Nanobody variants against a NUDIX hydrolase from Bacillota

Target hydrolase sequence: MTQINFSVKGLIVRNHEFLALHKVSSRCEYFDLPGGKMKQNESAEETLRREILEETSLLVRPIRLLHQWDFINDDYLIMGVIYLCEIIEGEIKLSNEHDYYEWLPLNEDSIPLLTPSLAQSISHLNFEKI

Starting nanobody, numbered sequentially along the chain: AVQLQASGGGFVQPGGSLRLSCAASGFTISTYLMGWFRQAPGKEREFVSAILIQLDLTYYADSVKGRFTISRDNSKNTVYLQMNSLRAEDTATYYCAAVDVSGSGPPSKTYWGQGTQVTVSS

Predicted complex (target, then binder):
Amino acid sequence: MTQINFSVKGLIVRNHEFLALHKVSSRCEYFDLPGGKMKQNESAEETLRREILEETSLLVRPIRLLHQWDFINDDYLIMGVIYLCEIIEGEIKLSNEHDYYEWLPLNEDSIPLLTPSLAQSISHLNFEKI
Amino acid sequence: AVQLQASGGGFVQPGGSLRLSCAASGFTISTYLMGWFRQAPGKEREFVSAILIQLDLTYYADSVKGRFTISRDNSKNTVYLQMNSLRAEDTATYYCAAVDVSGSGPPSKTYWGQGTQVTVSS
């Protein structure tokens, strides 16, 4: 039976770097982007502002949709969207869901550090136009 | 109770067209990811197309891009799959699915409809 998952992710960019988070539940060193699932009657932008504030204590402004993506294998269909975000204010204070973060370079060198599904999605972005 | 009713299947010659419908009851499709999957005899169920209605975003399997179009009518609580340029390999039972993308916690809950048969043969 195929499981279907959907998420809204924020690519928070600063000084040619993006914010990457590591979940405490992960046994691997892979990073993920901040974000989560939409609530009923919530836009993707509202979801991003809420999830990112909860996860990082940052107030962000979602700017535009960068990419919609899907990843399909025998057991999973994972779908999502990635929005470009900028920081309005705040200092990073992680929630209990994440144990550390990094500002990763906004280029191809960062792709191997990301979860496989996210790495595939991010590889489609034109880093020069962000 | 949540129900999805798929209809519009039938027999068609290669190159022909069909339009599938999926009428939903027990929930409002506007807050869901609505999708079509298909299963041929002896094969695994495979993804065909989906629409995230809140963002007006559509997704297609590579095998159907350019030939199939997913759409919706929110007033009828219905999604559609317009299938053009049909091929023998499109023969399958087609299933409508609804994924609640607004829920907290993993994984997203998926509702499945009854299938409708599409047969493409000369």
């Amino acid at each position: 039976m195929t499981q279907i998952n959907f998420s809204v992710k924020g690519l928070i960019v600063r000084n040619h770097e993006f914010l990457a988070l590591h979940k405490v539940s992960s046994r691997c060193e892979y990073f993920d982007l901040p974000g989560g699932k939409m609530k009923q009657n919530e836009s993707a932008e509202e979801t991003l502002r809420r999830e990112i504030l909860e996860e990082t204590s940052l107030l962000v402004r979602p700017i535009r949709l960068l990419h919609q993506w899907d990843f399909i294998n025998d057991d999973y269909l994972i779908m999502g969207v990635i929005y470009l975000c900028e920081i309005i204010e705040g200092e990073i204070k992680l929630s209990n869901e994440h144990d550390y973060y990094e500002w990763l370079p906004l280029n191809e060198d960062s792709i191997p550090l990301l979860t496989p599904s996210l790495a595939q999605s991010i590889s489609h972005l034109n880093f020069e136009k962000i | 109770a949540v129900q999805l009713q798929a209809s519009g299947g039938g027999f068609v010659q290669p190159g022909g067209s069909l339009r599938l419908s999926c009428a939903a009851s027990g929930f409002t499709i506007s807050t869901y990811l609505m999708g079509w999957f298909r299963q041929a005899p002896g094969k695994e169920r495979e993804f065909v197309s989906a629409i995230l209605i809140q963002l007006d975003l559509t997704y297609y399997a590579d095998s159907v891009k350019g030939r199939f179009t997913i759409s919706r009518d929110n007033s009828k609580n219905t999604v559609y799959l317009q299938m053009n340029s049909l091929r023998a390999e499109d023969t399958a039972t087609y299933y409508c699915a609804a994924v609640d993308v607004s829920g907290s916690g993993p994984p997203s809950k998926t509702y499945w409809g009854q299938g409708t048969q599409v047969t493409v043969s000369s």

All structures and outcomes here come from computation, and none was measured in the laboratory.

1. Problem: In the binder, CDR1 Leu33 rests on target Met79, and CDR3 Gly103 grazes target Lys37 and Met38. What does L33Y+G103Q do? Solution: The mutant ranks far lower than the starting parent sequence. With no reliable pose, neither swap can be singled out, though tyrosine may be too bulky beside Met79.

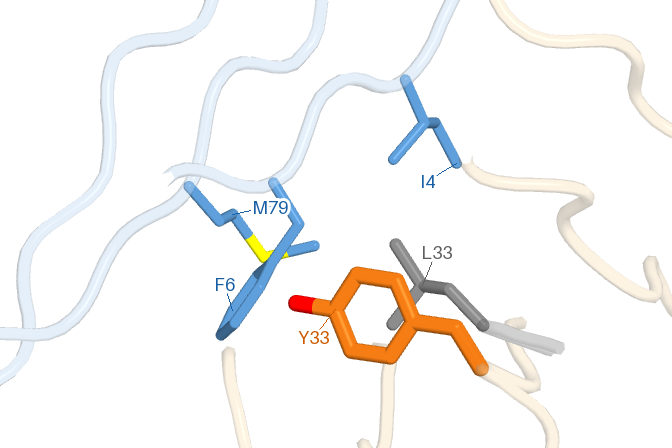
L33Y near target Ile4, Phe6 and Met79, with the old side chain gray, the new one orange and target residues blue. Throughout, dashed lines are the polar contacts of just the one model drawn; the description keeps to bonds found in a majority of the models.

2. Problem: Binder Leu52, in CDR2, lies against target Phe6. How does L52G fare? Solution: Predicted affinity falls sharply, and no dependable pose emerges. Glycine has no side chain, so it probably leaves the aromatic ring uncovered and may loosen the loop.

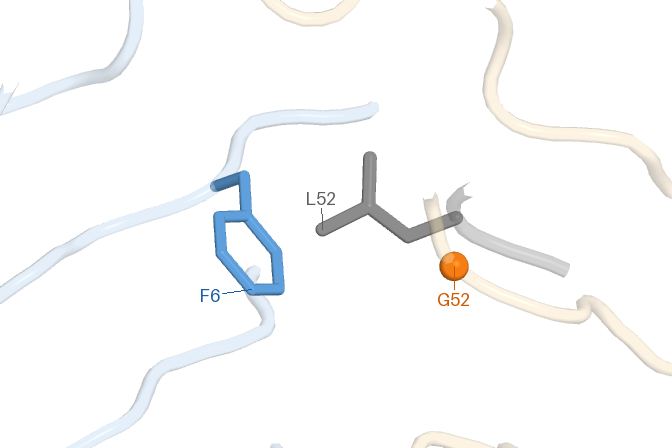
L52G beside target Phe6.

3. Problem: In the binder's CDR2, Gln54 hydrogen-bonds to the backbone of target Glu42, while Leu57 touches target Leu65 and Gln68. What follows from Q54I+L57V? Solution: This mutant is predicted to bind worse, and its placement is uncertain. Isoleucine cannot form the side-chain hydrogen bond and valine has less reach than leucine, so either could contribute.

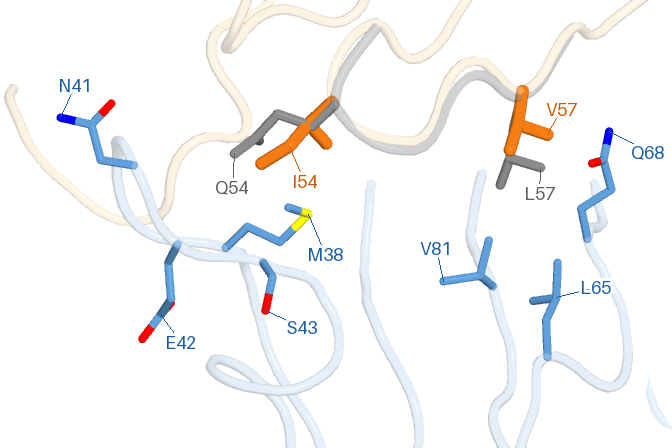
Q54I+L57V laid onto the parent pose, near target Glu42, Leu65 and Gln68.

4. Problem: Binder Leu57 meets the target's strand residues Leu65 and Gln68. What happens with L57N alone? Solution: The mutant ranks lower. There is no trustworthy pose to inspect, but a polar amide is plausibly a poorer partner for Leu65 than a hydrocarbon side chain.

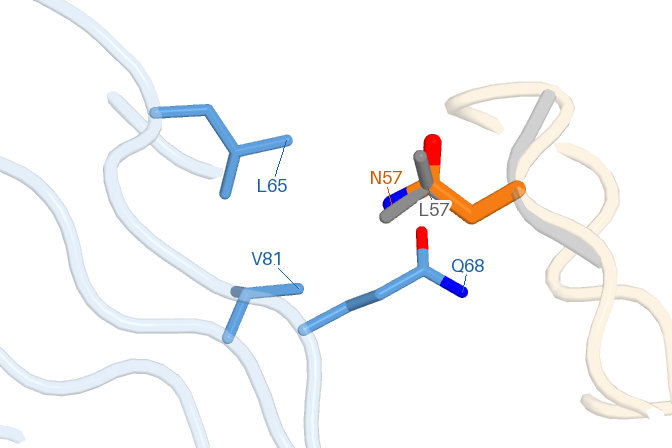
L57N laid onto the parent pose, with target Leu65, Gln68 and Val81.

5. Problem: Binder Leu52 covers target Phe6. What is the effect of L52K? Solution: The swap is predicted to be very damaging, and the complex has no settled geometry. Burying a charge is likely costly. Taken with the glycine result, this suggests that the position needs nonpolar bulk.

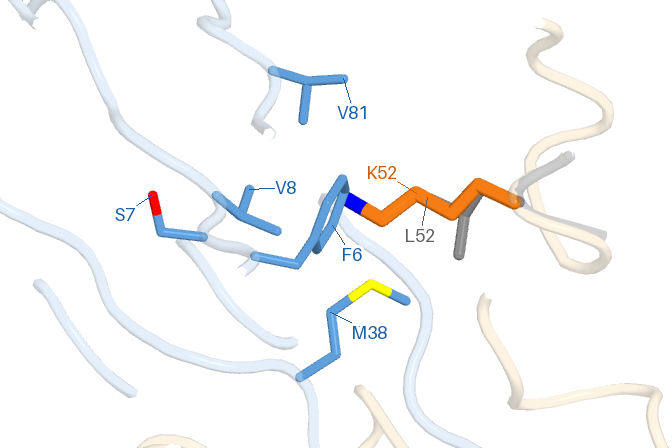
L52K laid onto the parent pose, among target Phe6, Val8, Met38 and Val81.

6. Problem: Binder Tyr59, in CDR2, leans on target Gln68 and Met79, and the backbone of CDR3 Gly105 hydrogen-bonds to target Lys37. How does Y59P+G105N compare? Solution: Predicted affinity drops, and the new contacts cannot be assigned reliably. Proline removes an aromatic surface and may distort the backbone, but losing the flexible glycine could also matter.

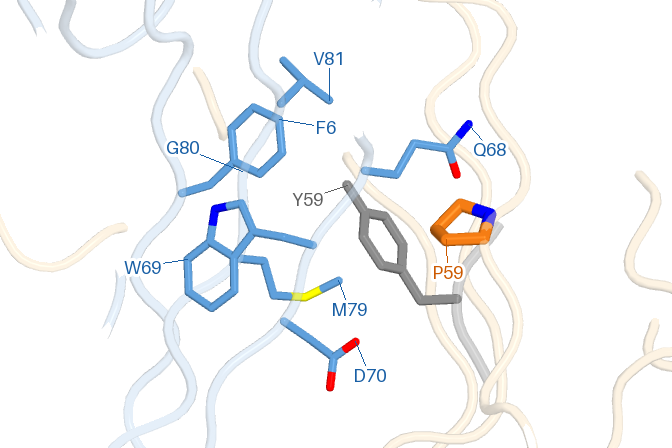
Y59P near target Gln68, Asp70, Met79 and Gly80.

7. Problem: Binder Gln54 bonds to the backbone of Glu42 in a target loop. What does Q54V do by itself? Solution: It is predicted to destabilize the complex. No convincing pose results, but valine, like isoleucine, lacks a hydrogen-bonding side chain, which may explain the loss.

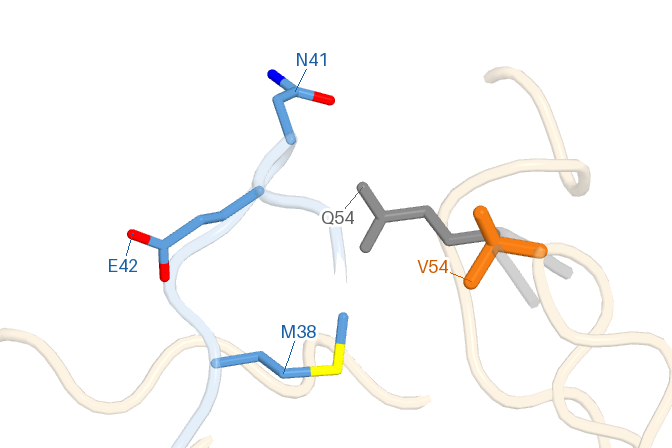
Q54V beside target Met38, Asn41 and Glu42.

8. Problem: In the binder's CDR3, Val99 contacts target Ile4, and Ser108 brushes target Ile4, Asn5 and Lys37. Where does V99I+S108K rank? Solution: It ranks about level, and the parent sequence stays. Ile99 still meets Ile4, while Lys108 finds no lasting partner. Binder Leu55 gains contact with target Met38, perhaps offsetting lost CDR3 backbone bonds to Met38 and binder Leu57's lost contact with target Leu65.

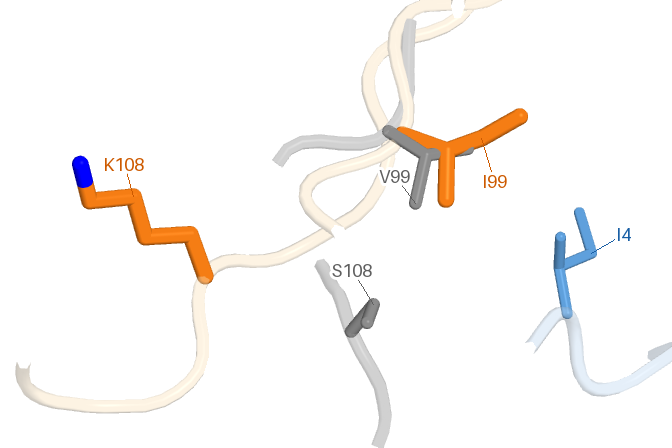
V99I+S108K near target Ile4, with the parent laid onto the new pose.

9. Problem: Binder Pro106, in CDR3, only skims target Lys37. What comes of P106N? Solution: The mutant ranks higher and becomes the parent sequence. Asn106 hydrogen-bonds to target Asn5, and the backbone of binder Ser108 bonds to target Ile4 and Asn5. These links appear to outweigh the loss of binder Leu33's contact with target Met79 and binder Val101's backbone bond to target Met38.

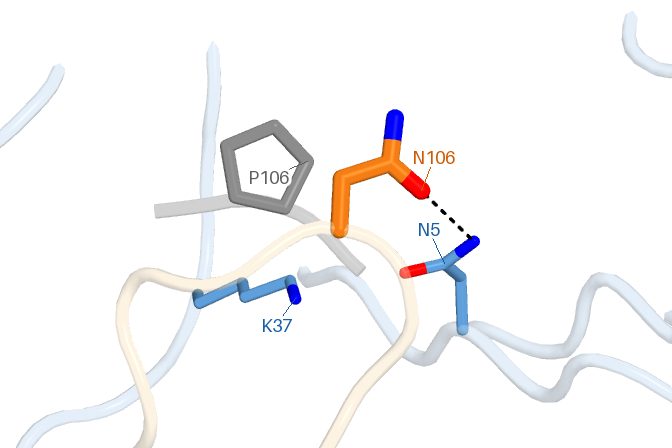
P106N with target Asn5 and Lys37.

10. Problem: Binder Leu57 now touches target Gln68, and CDR3 Val101 sits against target Phe6. How does L57T+V101I perform? Solution: It is predicted to bind far worse, with no credible pose. The swaps are not separated here, although the earlier mutants that shortened Leu57 cast suspicion on threonine.

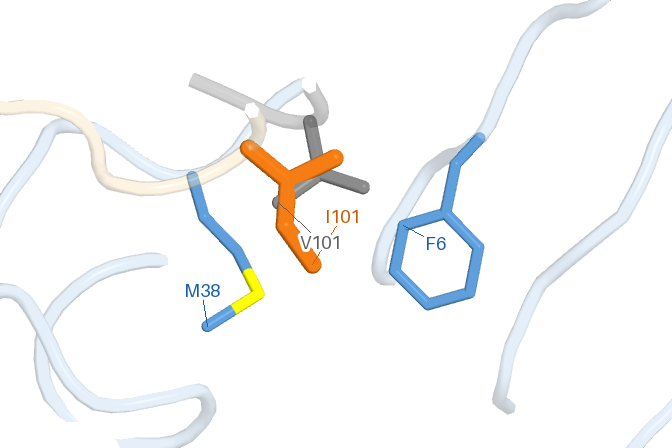
V101I laid onto the parent pose, beside target Phe6 and Met38.

11. Problem: Binder Val101 contacts target Phe6, and binder Asn106 hydrogen-bonds to target Asn5. What does V101I+N106D bring? Solution: Predicted affinity rises, and both swaps are carried forward. Ile101 reaches target Met38 and Gln40 as well as Phe6, whereas Asp106 holds no steady contact. Binder Leu55 and Tyr59 also meet Phe6. Fuller burial of that ring may help, but neither swap can claim the gain alone.

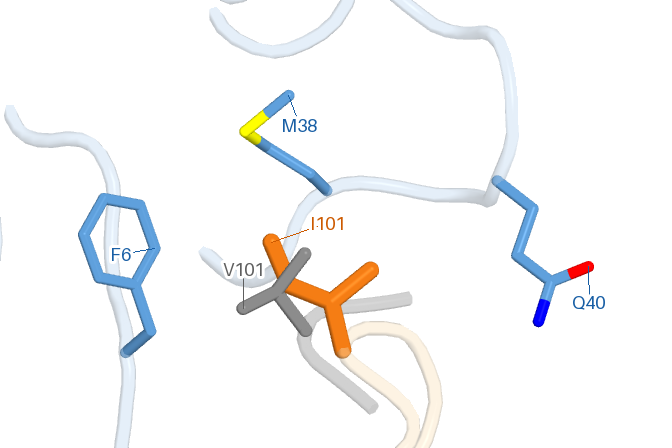
V101I with target Phe6, Met38 and Gln40.

12. Problem: Binder Ser108 has no persistent target partner in this parent sequence. What does S108N change? Solution: The swap is predicted to be tolerated, without clear benefit, and is not kept. Asn108 hydrogen-bonds to target Lys37 and the backbones of Ile4 and Phe6, while binder Asp106 forms a salt bridge with Lys37. Binder Leu55 and Tyr59 leave Phe6, however, so lost packing may cancel the polar gains.

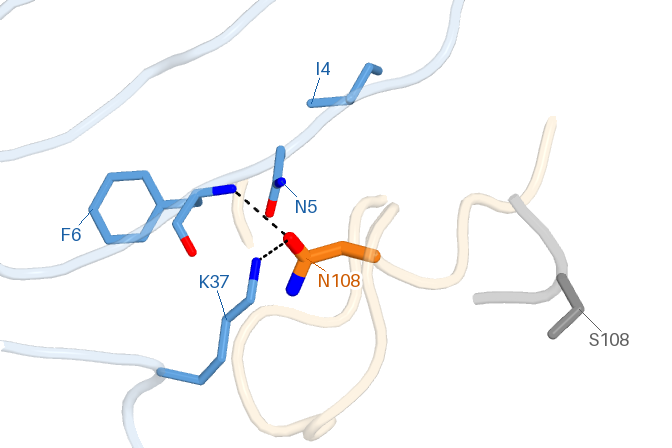
S108N near target Ile4, Phe6 and Lys37, with the parent laid onto the new pose.

13. Problem: Binder Ile101 touches target Phe6, Met38 and Gln40, while binder Ser108 lacks a steady contact. What about I101V+S108N? Solution: Predicted affinity is about unchanged, so the parent sequence stands. Val101 retains only Phe6, and Asn108 repeats its hydrogen bonds. Since S108N alone is also neutral, isoleucine's extra carbon seems to matter little when Asn108 is present.

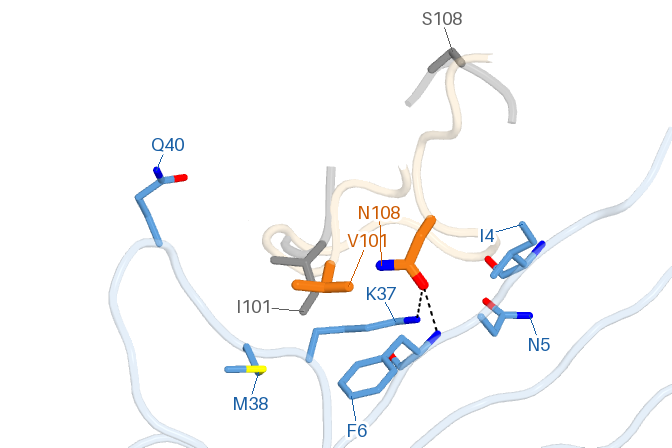
I101V+S108N with target Ile4, Phe6, Lys37, Met38 and Gln40.

14. Problem: Binder Leu55, in CDR2, lies against target Phe6, Met38 and Ala44. How does L55W fare? Solution: The mutant ranks far higher and becomes the parent sequence. Trp55 spans target Phe6, Ala44, Leu65 and Val81, probably filling this hydrophobic patch better than leucine. The binder also repositions, bringing its Leu33 onto target Ile4 and its framework Phe37 and Arg45 onto target Thr2. Binder Gln54 and Asp100 give up their hydrogen bonds to target Glu42 and Gln40, respectively.

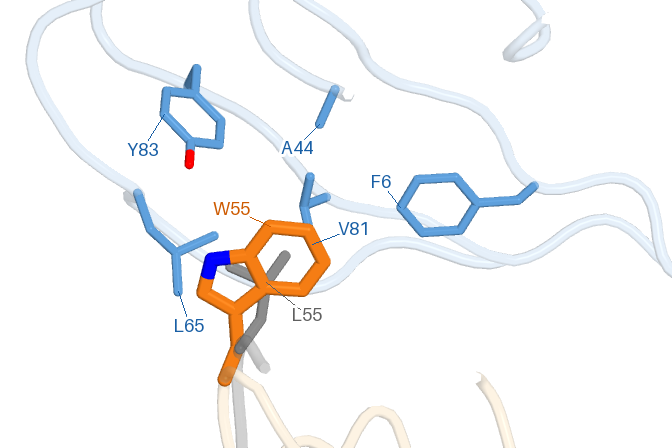
L55W among target Phe6, Ala44, Leu65 and Val81, with the parent laid onto the new pose.

15. Problem: Binder Gly103 now shares a backbone hydrogen bond with target Glu42, and binder Asp106 rests on target Gln40. What results from G103R+D106L? Solution: The pair is predicted to destabilize the complex greatly. In an altered pose, Arg103 only grazes target Lys37 and Lys39, Leu106 meets Lys37, and binder Trp55 loses target Val81. Either swap may upset the loop shape that fits CDR3 to the target.

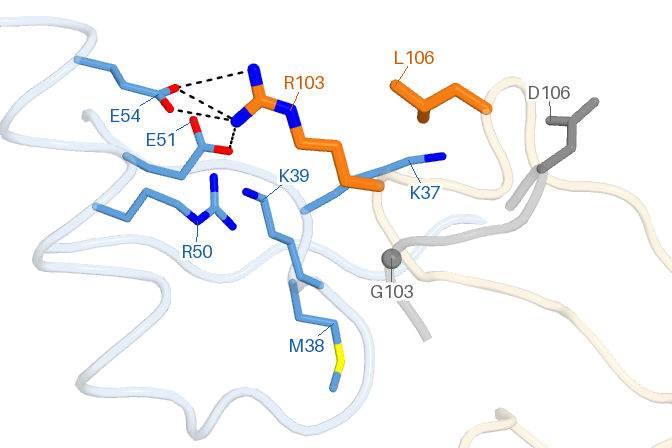
G103R+D106L near target Lys37, Met38 and Lys39, with the parent laid onto the new pose.

16. Problem: Binder Leu33 bridges target Ile4 and Met79, and the backbone of binder Ser108 bonds to target Gln3. Where does L33V+S108V rank? Solution: It ranks far lower. Val33 keeps only Met79, and Val108 makes just a glancing contact with Ile4. The binder moves, and its Gly103 loses the bond to target Glu42. Shorter reach at position 33 could be responsible, as could a disturbed CDR3 backbone.

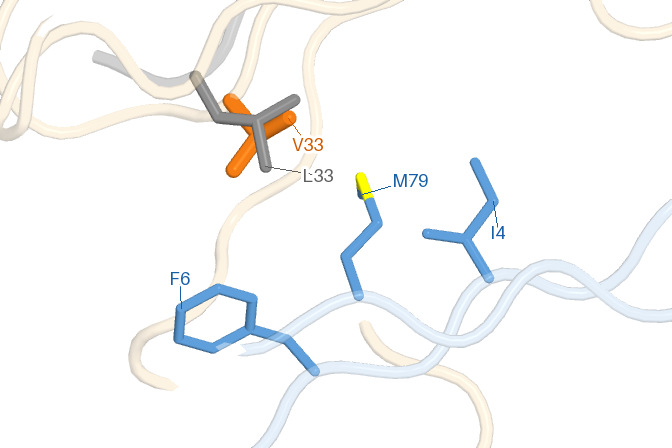
L33V with target Ile4, Phe6 and Met79.

17. Problem: Binder Pro107, in CDR3, nestles against target Met38 and Lys39. What is the effect of P107S? Solution: Predicted affinity falls steeply. Ser107 merely brushes target Gln3 and Lys37. The pose changes, and despite new contacts elsewhere, binder Leu33 loses target Ile4 while binder Phe37 and Arg45 lose target Thr2. Proline's ring probably supplies both packing and loop rigidity.

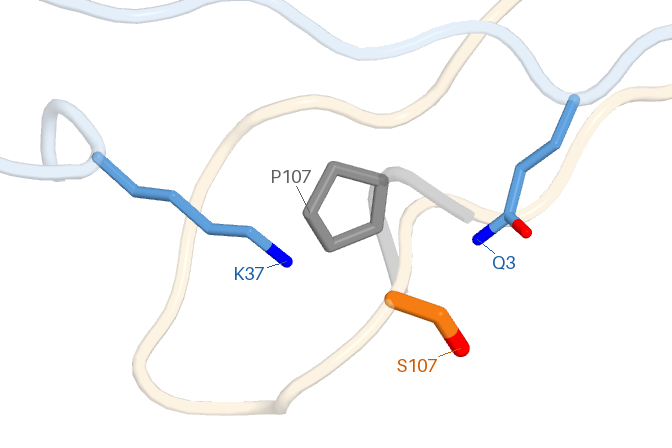
P107S near target Gln3 and Lys37, with the parent laid onto the new pose.

The best design is mutant 14, which carries L55W+V101I+P106D relative to the start. It ranks far higher than the starting nanobody, and its interface is predicted with confidence.

Final sequence: AVQLQASGGGFVQPGGSLRLSCAASGFTISTYLMGWFRQAPGKEREFVSAILIQWDLTYYADSVKGRFTISRDNSKNTVYLQMNSLRAEDTATYYCAAVDISGSGDPSKTYWGQGTQVTVSS

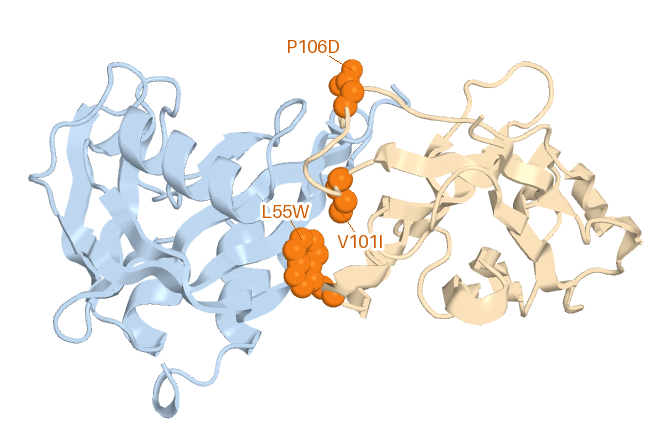
The whole final complex, with the target pale blue, the binder pale orange and side chains that differ from the start as orange spheres.

For this target, the predictions favor broad hydrophobic coverage of the strands. Binder position 55 does best with a large aromatic, tryptophan, over target Phe6, Ala44, Leu65 and Val81. Binder Leu52 and an aliphatic residue at 101 also cover Phe6. Binder Leu33, Leu57 and Tyr59, with framework Phe37 and Phe47, extend the contact across target Ile4, Leu65, Gln68, Leu77 and Met79.

Along the target loop from Met38 to Glu42, the predictions favor keeping the shape of the binder's CDR3: Gly103 and Gly105 for backbone hydrogen bonds, Asp106 against target Gln40, and a rigid Pro107. They argue against glycine or a positive charge at binder position 52, shorter or polar residues at 57, and serine at 107. Replacing binder Leu33, Tyr59 or Gly103 also looks risky, though that evidence comes only from paired swaps. Extra hydrogen bonds at binder position 108, accompanied by lost hydrophobic contacts, bring no predicted advantage.